What an Actinomycete Glutaredoxin Asks of a Minibinder

A leucine lies on the face of a helix in this Actinomycetes glutaredoxin, a greasy side chain among acidic and basic neighbors. A 71-residue helical minibinder was modelled against that patch, and a script tried changes to it, each time working from the best design so far, the incumbent. Every structure and outcome here reflects a prediction model's view of the interface rather than a laboratory measurement.

Target sequence: MNDRPPVIPTSRPQVVLVASAACGHCADAELVLEKARASGLVDLEIVDAESARGSALVARHRPAMFPLILLEGEFFSAGRLPRGPLSRVLGVARARV

Starting binder: STEELIREMRRMLEEVERNNVSEYAVEKVELGIELVRIKRAAGASPAEIERLYRVARRFFEQEMARKRAAQ

Modelled complex:
Amino acid sequence: MNDRPPVIPTSRPQVVLVASAACGHCADAELVLEKARASGLVDLEIVDAESARGSALVARHRPAMFPLILLEGEFFSAGRLPRGPLSRVLGVARARV
Amino acid sequence: STEELIREMRRMLEEVERNNVSEYAVEKVELGIELVRIKRAAGASPAEIERLYRVARRFFEQEMARKRAAQ
């Protein structure tokens, strides 16, 4: 039975990356997510963990490691960016060169 | 200038290749070059282009350090 209205994507998923200076996986995650933004797949905000906004996000989500990634304002991952789950969120999220 | 930053990233790419760091490292340094080119074509500020360069450089330095530690 199909009683749901069709899902119509009206905006790109909102992604927040909270990064720290000592972060071993942050540069990798930034490059991947910047490509997704350039491809029109996401909106991306990069936030310094030491900024007022970053500190509040860290206090709220208590990530075990960086980068902290939020998707639509909800916890998505902490640490090395999980490629499989990210690809599923982005649908056919193949970066084209 | 943007051209100077791209030349620096090409040198990083050569070093990743010469040292057999990993195919993933090659892919990500190449992605950094692509992103700088995209941002330049889109009219991004020099500060934003330099920020992307520094992200790519940090990635490169971390991967080279990991490779050296593994030897």

At the start, the binder's second and third helices faced the target. Binder L31, L35, V55 and F59 surrounded that leucine, target L31. Both chains happened to have an L31 and an E34, so the chain matters whenever those come up.

Trial 1. Q62→R replaced a glutamine on the binder's third helix that hydrogen-bonded to the backbone of target C23 and rested on G24. The result was a large predicted loss. The variant could not be placed reliably on the target, leaving no contacts to explain why. Perhaps the longer, charged side chain fitted poorly in this particular version of the interface.

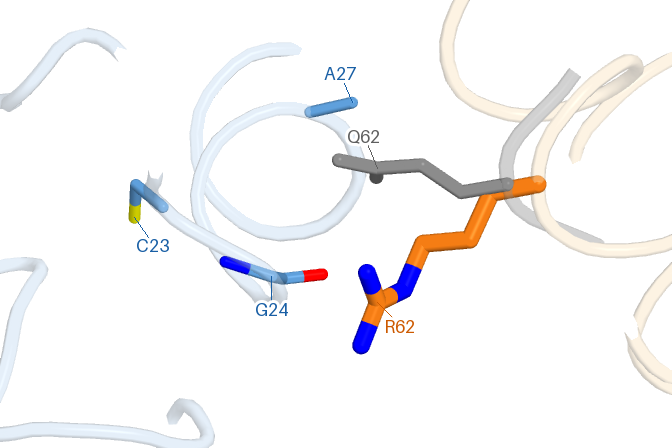
Q62→R near target C23, G24 and A27, with the old side chain in gray, the new one in orange and target residues in blue. The close-ups each come from a single predicted structure, whose polar contacts are dashed; a bond that most other predictions lack is treated as absent in the text.

Trial 2. K28→R + E34→H + E48→K altered three charged binder residues. K28 sat near the like charge of target R83, binder E34 formed a salt bridge with target K35, and E48 lay close to target E34. Predicted affinity fell sharply, and no dependable binding arrangement emerged. Removing the acidic partner of K35 may have outweighed any relief of repulsion at position 48.

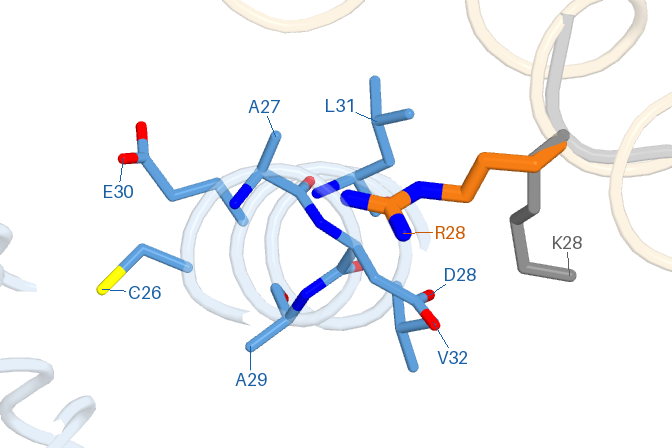
K28→R overlaid on the incumbent's pose, beside target residues C26 through V32.

Trial 3. Y24→M + L35→Y + V55→M reshaped the binder's contact face. Y24 had hydrogen-bonded to target D28 and leaned on R83, L35 had touched target L31, E34 and K35, and V55 had met target A27, E30 and L31. The modelled interaction got far weaker, with no clear docking position. A lost hydrogen bond and crowding around the target leucine are both plausible causes.

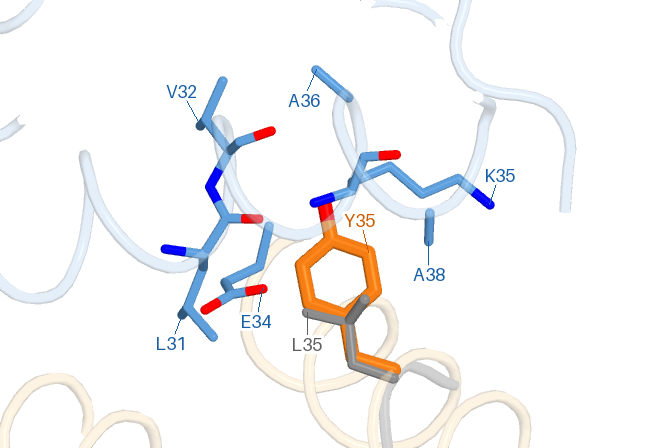
L35→Y superimposed on the incumbent's pose, near target L31, E34, K35 and A38.

Trial 4. S22→D put an acid in the loop before the binder's second helix, where serine had no lasting contact with the target. This was predicted to impair binding severely. The aspartate made no lasting contact either, so the interface offers no explanation, though an effect on the loop's shape is possible.

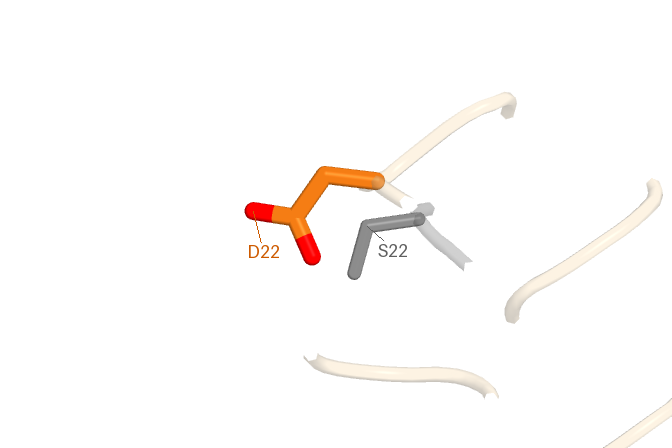
S22→D on the binder, with no target residue near enough to draw.

Trial 5. L31→I + I33→L + Q62→R combined two swaps on the second helix with one on the third. Binder L31 had rested against target L31 and K35, I33 lay outside the interface, and Q62 met target C23 and G24. Predicted affinity rose, and this design became the incumbent, carrying all three changes forward. I31 kept the leucine's partners and added target V32, while R62 hydrogen-bonded to the backbone of target G24 and formed a salt bridge with D28. Binder Y24, E34 and A56 also gained packing against target R80, K35 and L31, respectively. Since Q62→R alone had been a large predicted loss, its effect apparently depended on one or both accompanying swaps.

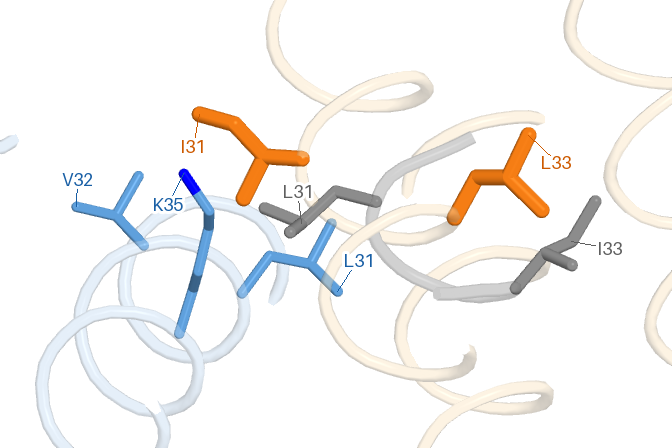
L31→I + I33→L, shown with target L31, V32 and K35.

Trial 6. E34→D shortened a second-helix acid that lay against target K35. The change was predicted to diminish binding. D34 still touched K35 and even formed a salt bridge with it, so the contacts do not account for the loss. Aspartate is less comfortable in a helix than glutamate, which may have cost more than the charge pair returned.

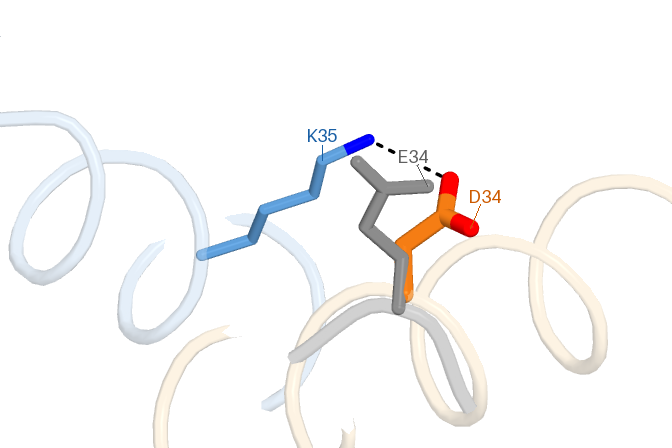
Binder E34→D next to target K35.

Trial 7. N19→E added a negative charge to the binder's first helix, at a position with no regular target partner. A steep predicted loss followed, and the binder's placement became uncertain. As with the nearby S22, direct contacts give no reason for this sensitivity.

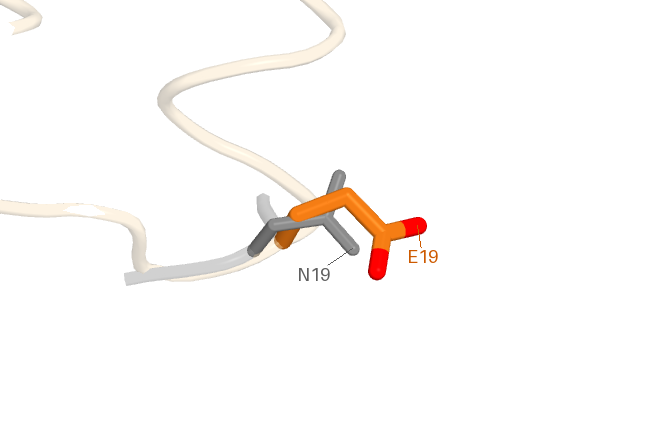
N19→E, with the target too distant to appear.

Trial 8. V55→L enlarged a third-helix side chain nestled among target A27, E30 and L31. The modelled interaction got weaker. Leucine touched the same residues, but binder R51 lost its salt bridge to target E30 and binder A56 lost contact with target L31. The extra bulk probably nudged this stretch of helix away, a reminder that a substitution can keep its own contacts while disturbing its neighbors'.

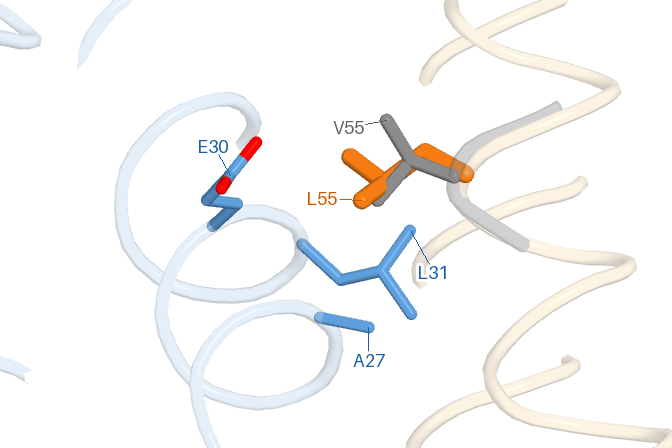
V55→L among target A27, E30 and L31.

Trial 9. Y24→E + K28→I + G32→A all fell on the second helix. Y24 had hydrogen-bonded to target D28 and lain against R80, K28 had touched target V32, and G32 had only grazed target L31. Predicted affinity fell a long way. The binder adopted a different pose, with E24 on target V32, I28 on target V32, K35 and A36, and A32 on target L41. An acid in place of tyrosine could have been repelled by D28, although the trial cannot single out that change.

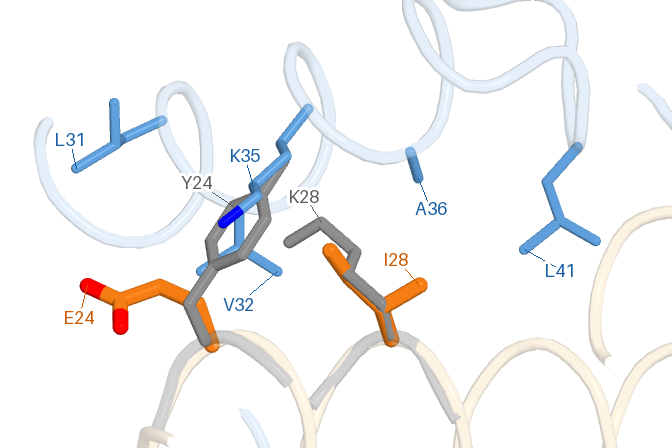
K28→I + Y24→E, with the old binder laid onto the variant's pose near target V32, K35, A36 and L41.

Trial 10. Y24→A + I38→V + K39→E trimmed two second-helix side chains and reversed a charge. Y24 had engaged target D28 and R80, I38 had touched target K35 and A38, and K39 had sat near the like charge of target R37. Together they were predicted to diminish binding greatly, and no trustworthy pose remained. Any benefit from the charge reversal was presumably too small to cover the lost packing and hydrogen bonding.

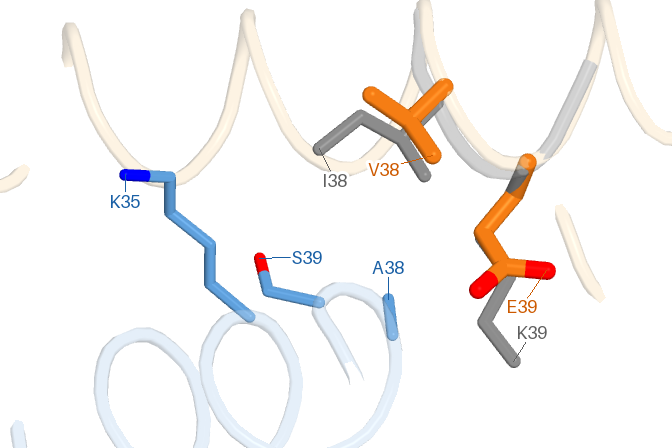
I38→V + K39→E overlaid on the incumbent's pose, by target K35, A38 and S39.

Trial 11. I31→V + A56→G + F59→Y changed three binder residues that touched target L31. I31 also reached target V32 and K35, and F59 reached target D28. The modelled interaction became much weaker, without a settled orientation. Two changes removed carbon and the third added a polar hydroxyl, which likely made a poorer cover for the leucine. Glycine may also have loosened the third helix.

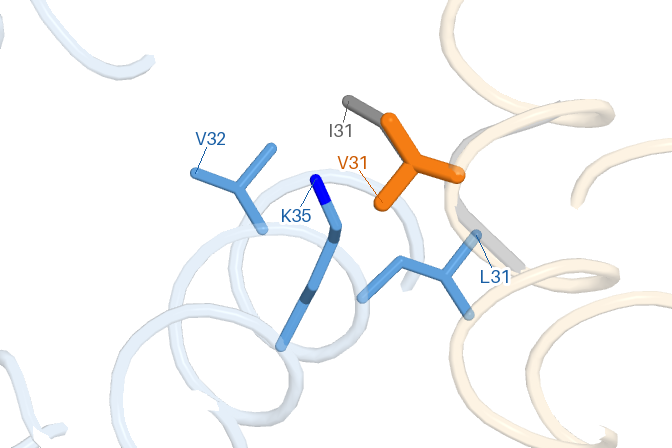
I31→V placed on the incumbent's pose, with target L31, V32 and K35.

Trial 12. I31→Y + V55→L + A56→E involved the same neighborhood: I31 against target L31, V32 and K35, V55 against target A27, E30 and L31, and A56 against target L31. The predicted loss was large, and the complex could not be modelled with confidence. Bigger side chains and a charge beside the leucine probably overfilled a snug, nonpolar space.

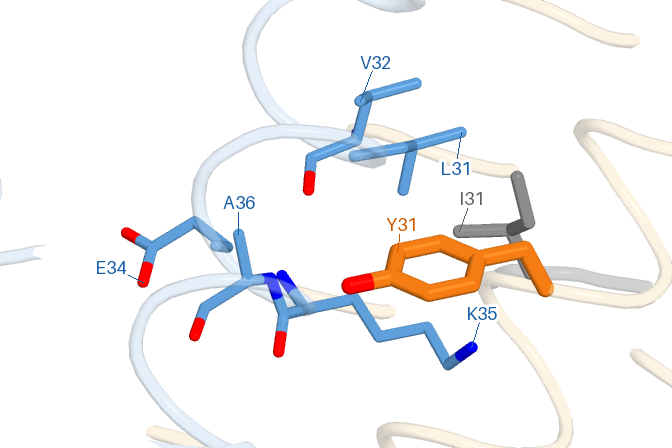
I31→Y superimposed on the incumbent's pose, near target L31, V32, E34 and K35.

Trial 13. R51→D + L52→V + A56→T altered the third helix, where R51 formed salt bridges with target E30 and E34, L52 touched target E34, and A56 touched target L31. This was predicted to impair binding. D51 and V52 held no consistent contacts, T56 only brushed the leucine, and binder I31 lost target V32. Turning an acid toward two glutamates was a likely cost, perhaps partly offset by a new salt bridge from binder K39 to target E34.

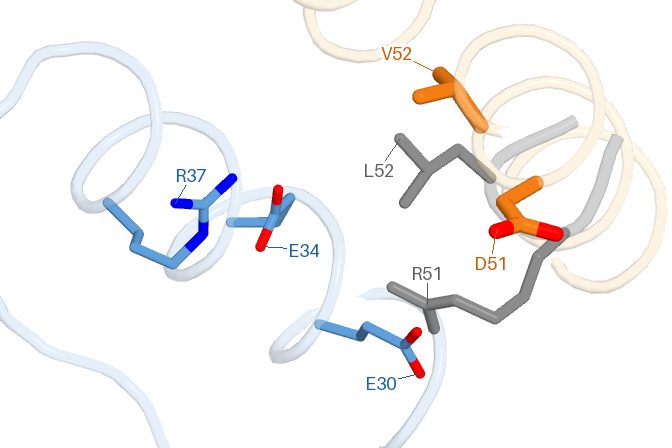
R51→D + L52→V, with target E30, E34 and R37.

Trial 14. Y24→N + V55→L + F59→R replaced two binder aromatics and a valine. Y24 had met target D28 and R80, V55 target A27, E30 and L31, and F59 target D28 and L31. Predicted affinity dropped steeply, and no convincing pose was found. Arginine might in principle pair with D28, but giving up both rings probably removed too much packing surface, and V55→L had already been a predicted loss alone.

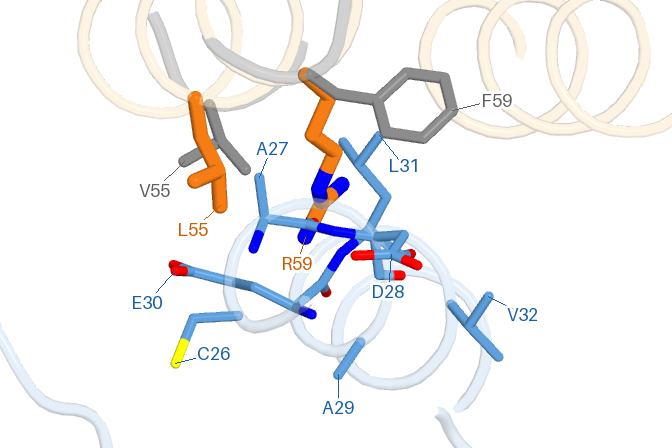
F59→R + V55→L overlaid on the incumbent's pose, along target C26 through V32.

Trial 15. K28→I exchanged a second-helix lysine, then resting on target V32, for a branched hydrophobic residue. It was predicted to boost binding, and the variant became the incumbent. I28 lay against target D28, and binder L35 regained contact with target L31. A compact, uncharged side chain may have let the helix settle better near target R83, whose positive charge had been close to the lysine at the start. The same change had been part of trial 9, suggesting that its companions drove that loss.

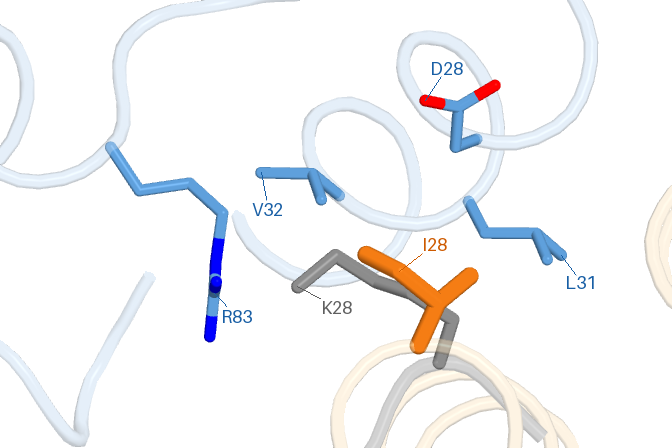
K28→I amid target D28, L31, V32 and R83.

Trial 16. K67→R swapped one base for another near the end of the third helix, where lysine had no stable target contact. Predicted affinity stayed about level, and the incumbent was kept. Arginine also found no partner, as might be expected of a conservative change outside the interface.

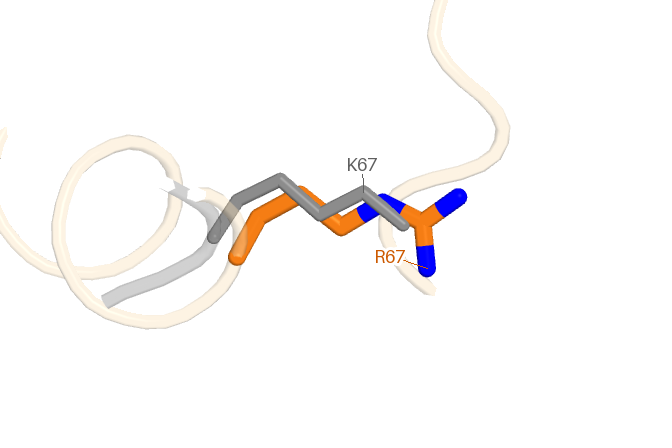
K67→R, with no target residue within drawing range.

Trial 17. R58→P changed the middle of the third helix. The arginine had touched target A27 in the starting design but had no persistent contact in the incumbent. The modelled interaction weakened drastically, leaving the pose undefined. Proline lacks the backbone hydrogen that helical bonding needs, so it probably distorted the segment carrying binder V55, F59 and R62.

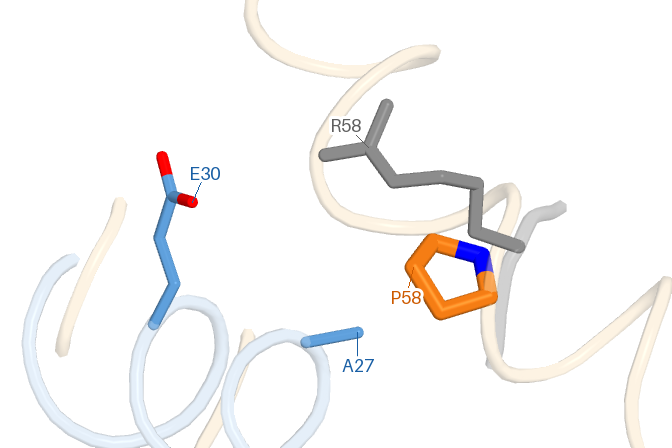
R58→P placed on the incumbent's pose, near target A27 and E30.

Trial 18. V36→I added a carbon to a second-helix residue that did not regularly meet the target. Predicted binding was essentially unchanged, so the incumbent stayed. Isoleucine likewise remained out of contact, and the binder apparently had room for it.

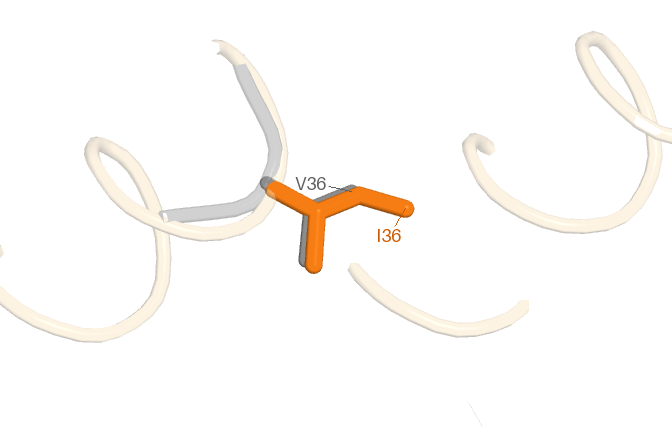
V36→I on the binder, with no target residue close enough to show.

Trial 19. I28→V + R51→Y + R62→V spanned both contact helices. I28 had touched target D28, R51 had paired with target E30 and E34, and R62 had hydrogen-bonded to the backbone of target G24. The outcome was a large predicted loss. V28 still touched D28 and Y51 hydrogen-bonded to E30, but V62 fell out of contact. Binder E34 lost its salt bridge to target K35 and V55 left target E30, although binder K39 paired with target E34 while nearing the like charge of R37. Losing the arginines' long polar reach seems the likeliest cause.

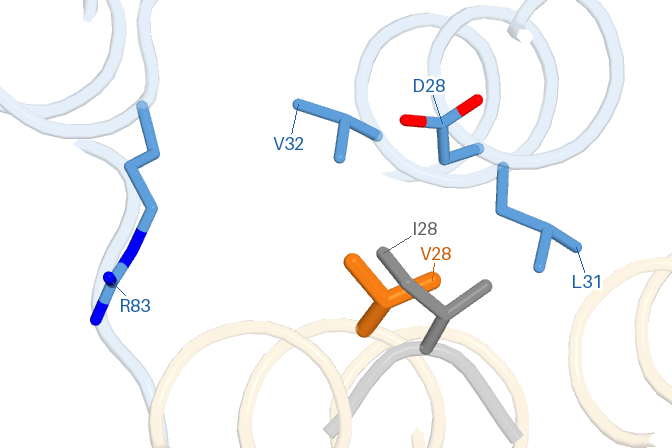
I28→V, shown with target D28, L31, V32 and R83.

The best design came from trial 15. It carried L31→I + I33→L + Q62→R + K28→I, had a confidently modelled interface, and represented a large predicted gain over the start.

Final binder: STEELIREMRRMLEEVERNNVSEYAVEIVEIGLELVRIKRAAGASPAEIERLYRVARRFFEREMARKRAAQ

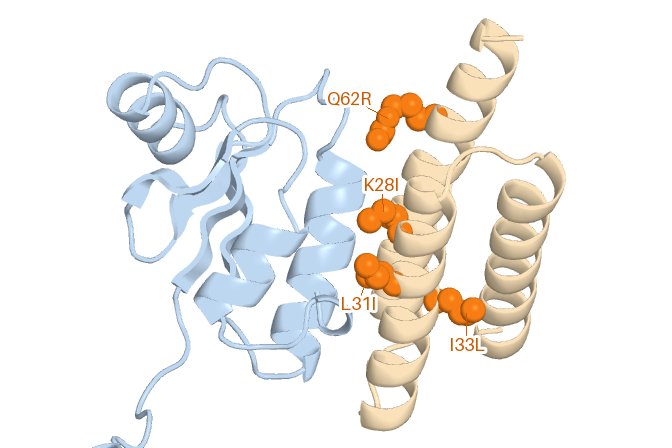
The whole final complex, with the target in pale blue, the binder in pale orange and side chains that differ from the start as orange spheres.

The predictions favor a closely fitted hydrophobic cover for target L31, supplied by binder I31, L35, V55 and A56, with I28 and F59 alongside on target D28. Single changes give the firmest evidence: isoleucine was preferred to lysine at binder position 28, and valine to leucine at 55.

Around that center, they favor long polar side chains matched to the target's rim. Binder Y24 hydrogen-bonded to target D28 and R80, binder E27 paired with target R83, binder E34 with target K35, and binder R51 with target E30 and E34. Glutamate did better than aspartate at binder position 34, whereas Y24, R51 and F59 were changed only in combinations and E27 never was. Binder R62 reached the backbone of target G24, but was favored only in company with I31 and L33.

The predictions argue against overfilling, hollowing out or charging the hydrophobic center, stripping the aromatics at binder positions 24 and 59, turning an acid toward the target's acids, and putting proline in a contact helix. They also disfavor the acids tried at binder positions 19 and 22, for reasons the contacts did not reveal.